# Editing a nanobody against a Rhizobiaceae nucleotide-binding protein

The starting design is a 121-residue nanobody that sits against strands and loops of a nucleotide-binding protein from Rhizobiaceae, mainly through CDR2 and CDR3. All structures and binding outcomes here are computed, not measured in the lab.

Target: MDSIVKAAEPPRSAAPADGIRLEASRDKESGKGVFPRIRASSPVADRYEPIMLSPEATIYSFTVIHPNPKSGLKPFALVYADFAEDVRVFGRLALAEGERPRIGAPVRVTTAPDATDVNKDYLFVVAEENVQ

Starting nanobody: QVQLQESGGGLVQAGGSLRLSCAASRSISSFSALNWYRQPPGMQRELVATILNGRVTMYADSVKGRFTISRDRARNTVYLQMNSLKPEDTGVYYCNARRDSARRNRFYDYWGQGTQVTVSS

In silico complex, binder last:
């Protein structure tokens, strides 16, 4: 994707939660959230309203996958992450060298550079200790 | 307005090393991803290495163990150390930076002009 930057538009103001957001739905009757967003073509679409999840969540549970050392792949975590909108999302947590996941740790939603659909191609990264 | 300028390309024999640099006109800490892509002759551009959110490095399978991406925040520069170069590593290498925007829920990509790397057999 070879695109020119939109005319140097400064950030208008600091948003409380910068970053890419996952798209979910809320059941109008129960108030419970579901991810991914219920498609408009679904026979139950009228029961739901679309919501945008916070860009950060907290780790509810995780497991760490250690690929075969010969593969050259680094360990990664699979997590369930809880969003403030009362939605739990499963996804991969990309780990920095030596980083270990922790239940209750904050994570941010991001995507790999070649991602085309945030709701399918999202990744989590640890959000604490501001990345500099 | 972000400007990225690559340097460090050139001709090298197979088995040799090169270090590419990418100088940015804005703080590299503001990007969600810092990337190197390459375009081999007659082929599509491909992702080679990334630093995701300043923390996580990822590499294409074809370069793992040979290439290392890094950054120097004080110099606003991203590097690609390329060791054990092979003829198939020949191509134009592009620096790319991505910024996520919550306001529009989209990505913005910034590209350098590219630097040629040629690996002779």
């Amino acid at each position: 994707m070879d695109s020119i930057v939109k005319a140097a538009e400064p950030p208008r103001s600091a948003a409380p939660a910068d970053g890419i957001r996952l798209e979910a739905s809320r059941d109008k009757e129960s108030g419970k959230g579901v991810f991914p967003r219920i498609r408009a073509s679904s026979p139950v679409a009228d029961r739901y309203e679309p919501i945008m999840l916070s860009p950060e969540a907290t780790i509810y549970s995780f497991t760490v996958i250690h690929p075969n050392p010969k593969s050259g792949l680094k360990p990664f975590a699979l997590v369930y992450a809880d969003f403030a909108e009362d939605v739990r999302v499963f996804g991969r947590l990309a780990l920095a060298e030596g980083e270990r996941p922790r239940i209750g740790a904050p994570v941010r939603v991001t995507t790999a550079p070649d991602a085309t659909d945030v709701n399918k191609d999202y990744l989590f990264v640890v959000a604490e200790e501001n990345v500099q | 307005q972000v400007q990225l300028q690559e340097s460090g390309g050139g001709l090298v024999q197979a088995g040799g090393s090169l270090r590419l640099s990418c100088a940015a006109s804005r703080s590299i800490s503001s990007f969600s991803a810092l990337n190197w892509y390459r375009q081999p002759p007659g082929m599509q551009r491909e992702l080679v290495a990334t630093i995701l959110n300043g923390r996580v490095t990822m590499y294409a399978d074809s370069v793992k163990g040979r290439f290392t991406i890094s950054r120097d925040r004080a110099r606003n520069t991203v590097y690609l150390q390329m060791n054990s170069l092979k003829p198939e590593d020949t191509g134009v290498y592009y620096c790319n930076a991505r910024r996520d925007s919550a306001r529009r829920n989209r990505f913005y990509d910034y590209w350098g002009q590219g630097t040629q790397v040629t690996v002779s057999s």

Numbering runs sequentially along each chain, not by an antibody scheme. Binder residues N35, L47, T50 and R98 gather around target P113. In CDR2, N53 hydrogen-bonds to target T110, R55 forms a salt bridge with target E99, and V56 rests on target A94, L95 and A96. In CDR3, D100 meets target I20, N105 bonds to the backbone of target R21, and F107 lies against target T111 and V118.

Every edit is to the binder, and each mutant is compared with the reference, the best design up to that point.

1. If R103P were built, would it outbind the starting design? Most likely, the prediction says. Neither arginine nor proline holds a steady contact at this CDR3 position, though binder N105 gains target V118 and binder R98 loses a backbone hydrogen bond. Proline may restrict the loop usefully, but the contacts do not explain the gain. R103P becomes the reference.

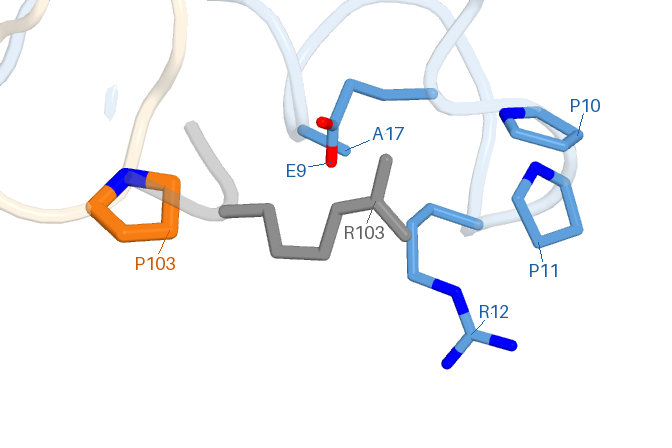
R103P near target P10, P11 and R12, with the old side chain gray, the new one orange and target residues blue. Each close-up shows one of several predicted models, with close polar atoms joined by dashes; only those that persist from model to model count as bonds in the text.

2. What does R98Y/D100E/F107Y do to the interaction? It is predicted to loosen it greatly. In the reference, R98 bonds to the backbone of target P113, while D100 and F107 both touch target I20. The mutant cannot be placed reliably, so its contacts are unknown. The tyrosines may be hard to accommodate, but no single edit can be blamed, and none is kept.

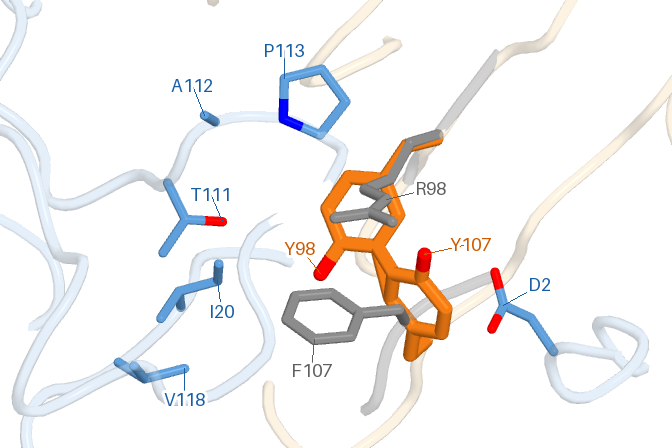
F107Y and R98Y, laid onto the earlier pose, near target I20, P113 and V118.

3. Does Y110D make this a better binder? No, it is modelled as about the same. Neither the ring nor the acid keeps hold of the target, which suggests that this CDR3 position contributes little directly. The reference stays.

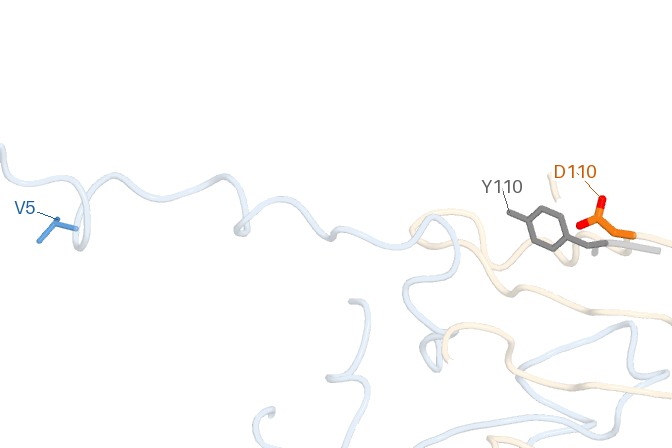
Y110D with target V5.

4. What is the predicted effect of R99L on binding? None. The CDR3 arginine has no lasting contact, and leucine only grazes target P11. The pose shifts, bringing binder Y110 to target P10 and taking binder D100 off target G19, with no clear net benefit. The edit is dropped.

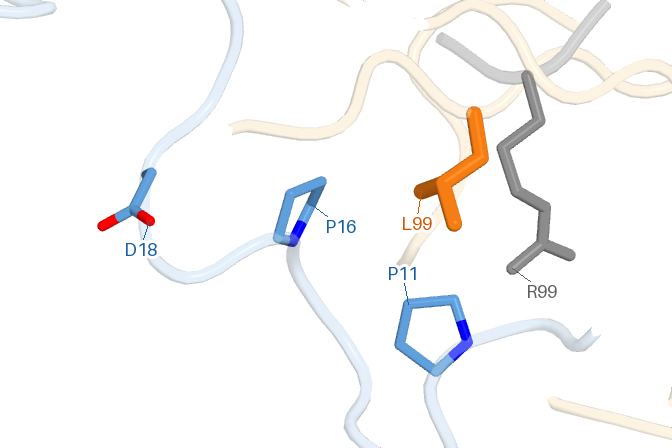
R99L near target P11, P16 and D18.

5. Would a V56I mutant beat the reference? Most likely, going by the model. Isoleucine keeps valine's contacts with target A94, L95 and A96 and, in this structure, also reaches target V125. It adds a carbon while keeping the branch next to the backbone, so it plausibly fills this hydrophobic patch better. V56I is carried forward.

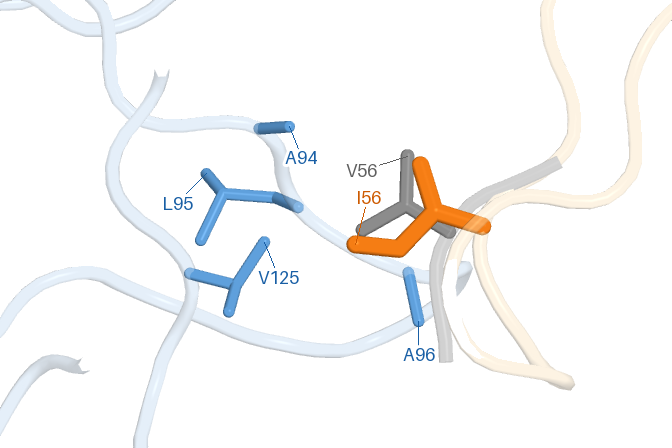
V56I beside target A94, L95, A96 and V125.

6. What does R98K/D100E/F107I do to the interaction? It tightens it, as modelled. In a shifted pose, K98 keeps arginine's hydrogen bond to the backbone of target A115, while binder N35 takes over bonding to the backbone of target P113. Where D100 only touches target I20, the longer E100 also hydrogen-bonds to target T110 and T111. I107 retains phenylalanine's contacts with target T111, A115 and V118. Glutamate's reach is an appealing explanation, but D100E is also in mutant 2, so the credit belongs to the set. All three edits join the reference.

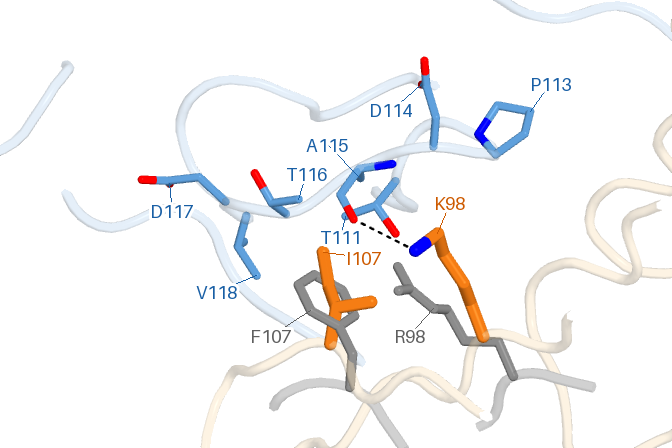
F107I and R98K beside target T111, P113, D114, A115 and V118.

7. Does I107R improve the binder? No, it is predicted to make a far worse one. Isoleucine's contacts with target T111, A115 and V118 give way to hydrogen bonds with the backbone of target A112 and A115. The pose moves, and binder N53 loses its bond to target T110. A long, charged side chain seems a poor substitute for nonpolar packing here, even when it finds bonding partners. I107 stays.

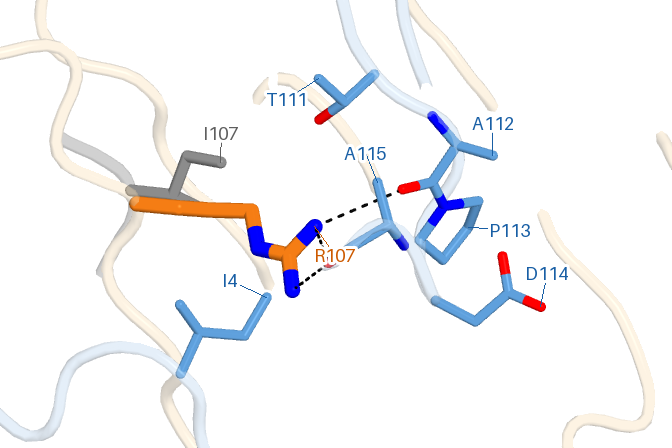
I107R near target T111, A112 and A115, with the old binder laid onto the new pose.

8. Which word sums up the computed effect of I56N? Decline, and a steep one. Asparagine bonds to the backbone of target A94 and still touches target A96, but gives up target L95 and V125. The two side chains are broadly similar in size, so the likely cost is placing a polar amide on a hydrophobic patch. I56 stays.

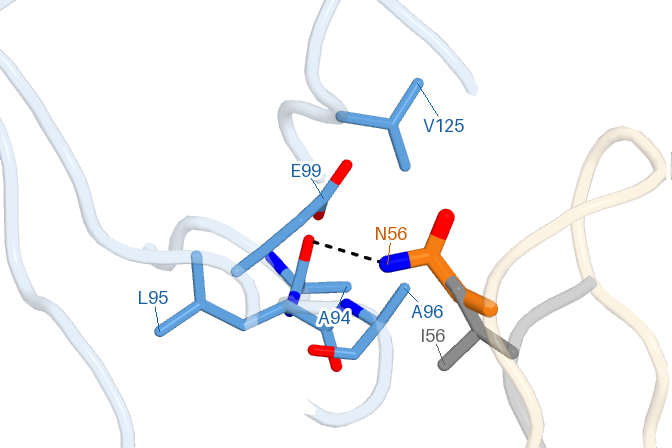
I56N beside target A94, L95, A96 and V125.

9. If T50Y/N53Q/P103R were made, would it outbind the reference? It is expected to. N53 bonds only to target T110, whereas the longer Q53 also bonds to target R108 and lies against target V125. Y50 touches target P113, as threonine does, and position 103 remains without a steady partner. Glutamine's reach is the most visible gain, though no mutant isolates it. All three edits are kept, which undoes R103P.

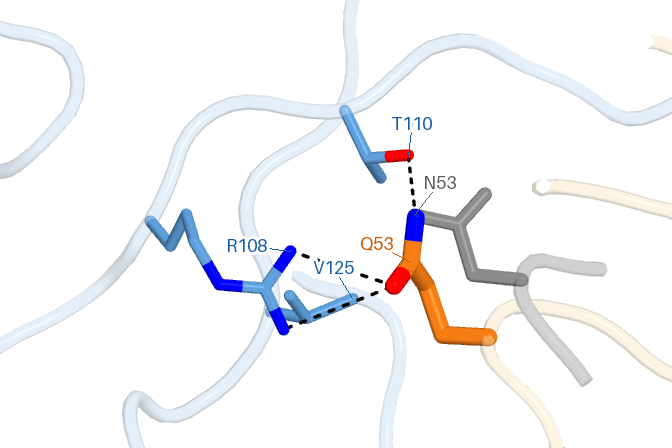
N53Q beside target R108, T110 and V125.

10. How does K98R change the interaction? It loosens it in the prediction. Lysine lies along target P113 and D114 and bonds to the backbone of target A115. Arginine bonds instead to target T111 and the backbone of target A112 and P113. The pose shifts, and binder N35 loses its bond to target P113. Since the charge is unchanged, the larger head group probably suits this arrangement less well. K98 stays.

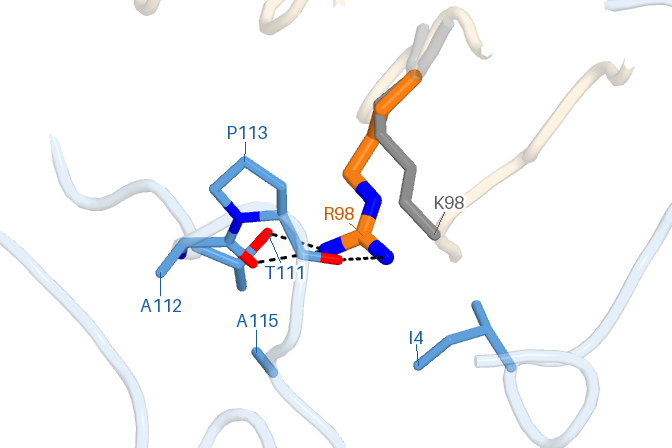
K98R near target T111, A112, P113 and A115, with the old binder laid onto the new pose.

11. Does Q53T/R103L/R106W make a better binder? No, a far worse one, as computed. The short T53 still touches target V125 but loses glutamine's bonds to target R108 and T110. Position 103 stays unengaged, and position 106 trades a faint contact with target V118 for one with target I20. Binder K98 also loses its bond to target A115. The missing hydrogen bonds are a plausible cause, but the edits cannot be separated, and all are dropped.

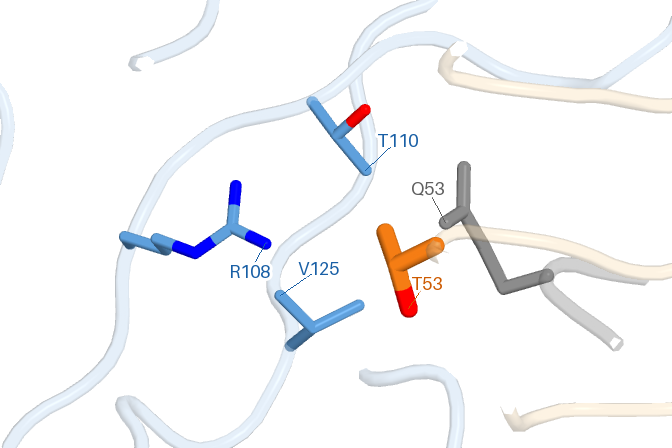
Q53T beside target R108, T110 and V125.

12. What is the modelled consequence of L52I/A102G/R103Y? Decline, by a wide margin. L52 only brushes the target, while I52 meets target P113. A102 rests on target G19, whereas G102 uses its backbone to bond with target D18 and G19, and Y103 finds a new partner in target P10. Meanwhile, binder K98 loses its bond to target A115, and binder I107 leaves target T116 and D117. The new contacts apparently do not repay the losses on that loop. The reference stands.

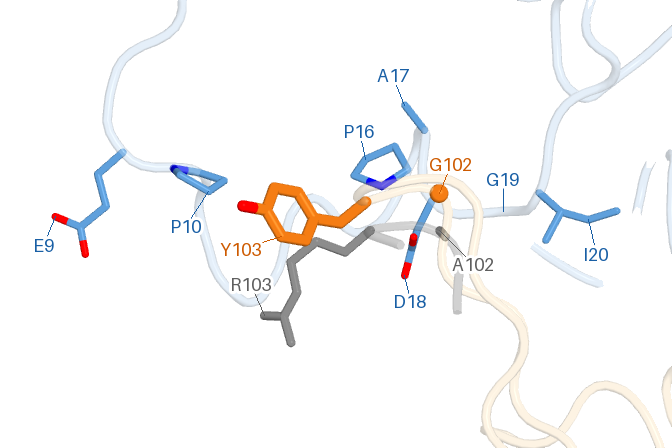
A102G and R103Y near target P10, D18 and G19.

13. Would I56L/S101M/N105F beat the reference? Probably not; it is predicted to fall far short. The nanobody adopts a different pose, in which L56 keeps only target A94 and M101 lacks serine's light touch on target I20. F105 settles against target G19, I20, R21 and P55, but asparagine's hydrogen bonds to target R21 and E23 are gone. Disturbing both CDR2 and CDR3 may be what unseats the binder. None of these edits is kept.

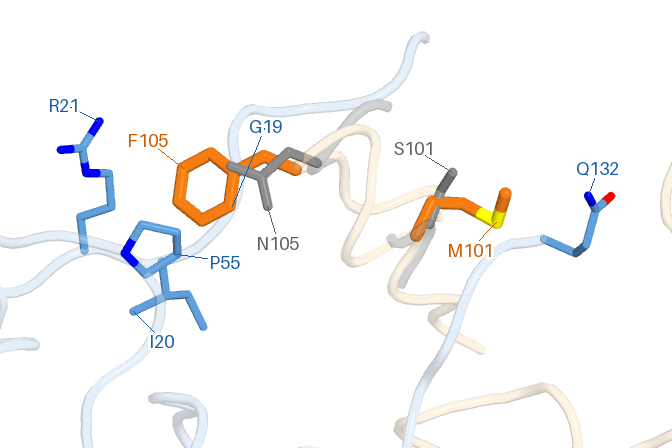
N105F and S101M near target G19, I20, R21 and P55, with the old binder laid onto the new pose.

14. What does I56L alone do to the interaction? It is predicted to loosen it. Leucine touches target A94, L95 and A96 just as isoleucine does, so the contacts do not explain the loss. Branching next to the backbone, as in valine and isoleucine, may fit better. The drop is smaller than in mutant 13, suggesting that the other edits there add harm. I56 stays.

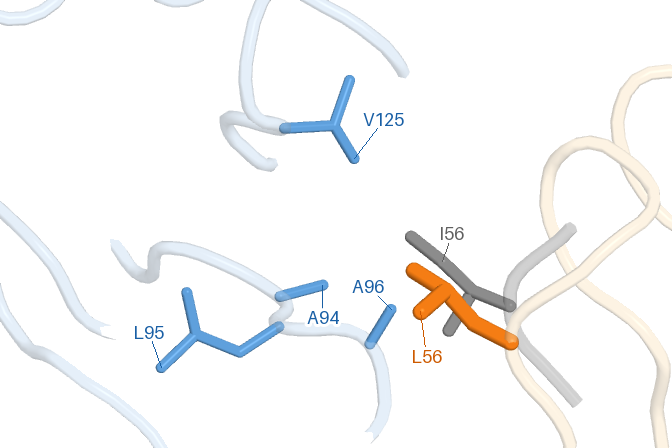
I56L beside target A94, L95, A96 and V125.

15. Does Q53E/I56W/K98N improve the binder? No, it is expected to be far worse. The model finds no trustworthy pose, so only chemistry offers clues. Glutamate lacks glutamine's hydrogen-bond donor, tryptophan may be too large for the patch around target L95, and asparagine lacks lysine's charge and reach toward target A115. Any of these could matter, and the reference is unchanged.

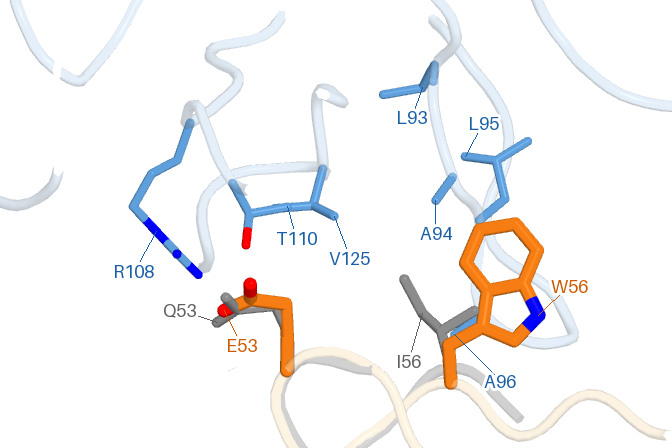
I56W and Q53E, laid onto the earlier pose, near target A94, L95, A96, R108 and T110.

16. What verdict describes the predicted effect of N105D? Decline, and a large one. Asparagine bonds to target E23 and the backbone of target R21, and touches target M52. Aspartate makes only a backbone-to-backbone bond with target G19, and as the pose shifts, binder Q53 loses its bond to target T110. The acid cannot donate hydrogen bonds as the amide does, and target E23 probably repels it. N105 stays.

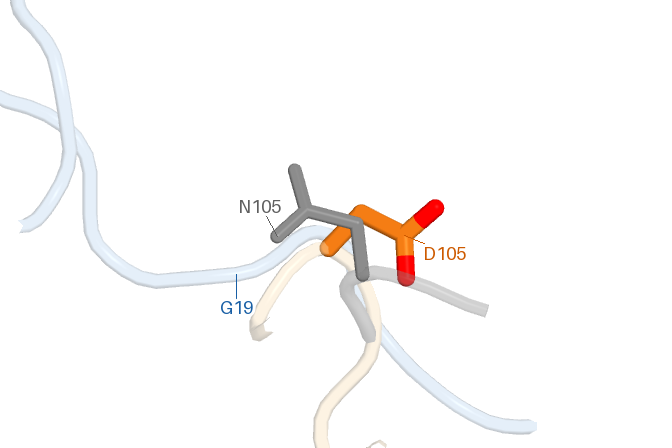
N105D near target G19, with the old binder laid onto the new pose.

17. If I107V were built, would it outbind the reference? Probably not; they are predicted to be even. Valine keeps target A115 and T116 but no longer reaches target T111, D117 or V118. Those contacts appear dispensable as long as a branched, nonpolar side chain remains. The reference keeps I107.

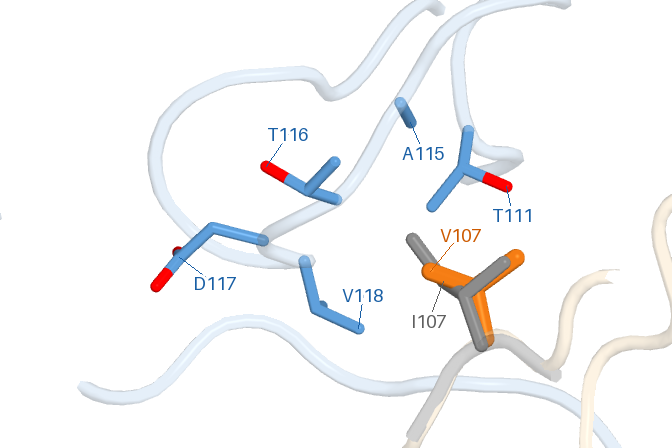
I107V beside target T111, A115, T116, D117 and V118.

The best design overall is mutant 9, which differs from the start by T50Y/N53Q/V56I/R98K/D100E/F107I. It is predicted to bind far better than the starting nanobody, and its interface is modelled with confidence.

Final nanobody: QVQLQESGGGLVQAGGSLRLSCAASRSISSFSALNWYRQPPGMQRELVAYILQGRITMYADSVKGRFTISRDRARNTVYLQMNSLKPEDTGVYYCNAKRESARRNRIYDYWGQGTQVTVSS

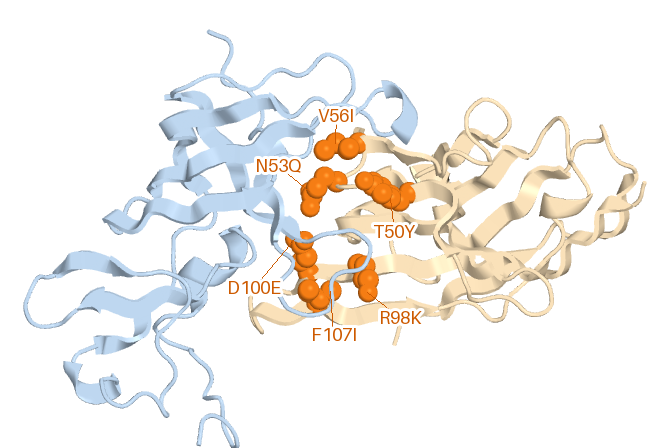
The whole final complex, with the target pale blue, the binder pale orange and side chains that differ from the start as orange spheres.

So what does this target want from a binder? In CDR2, the predictions favor isoleucine at 56, against target A94, L95 and A96, over valine, leucine and especially asparagine. The best design pairs it with a long amide at 53 that reaches target R108 and T110, and keeps the salt bridge from R55 to target E99. Binder A33, N35 and Y50 surround target P113.

In CDR3, the predictions favor lysine over arginine at 98 and a compact hydrophobic residue, isoleucine or valine, at 107, both on the target loop from P113 to V118. They also favor a neutral amide at 105, facing target R21 and E23. Glutamate at 100 bonds to target T110 and T111, although, like binder Y50 and Q53, it is supported only as part of a combination.

The edits to avoid, by these predictions, are arginine at 107, aspartate at 105 and a polar side chain at 56. New contacts near the target's N-terminus bring no predicted gain in the mutants that make them, and even swaps as mild as I56L and K98R are expected to cost binding.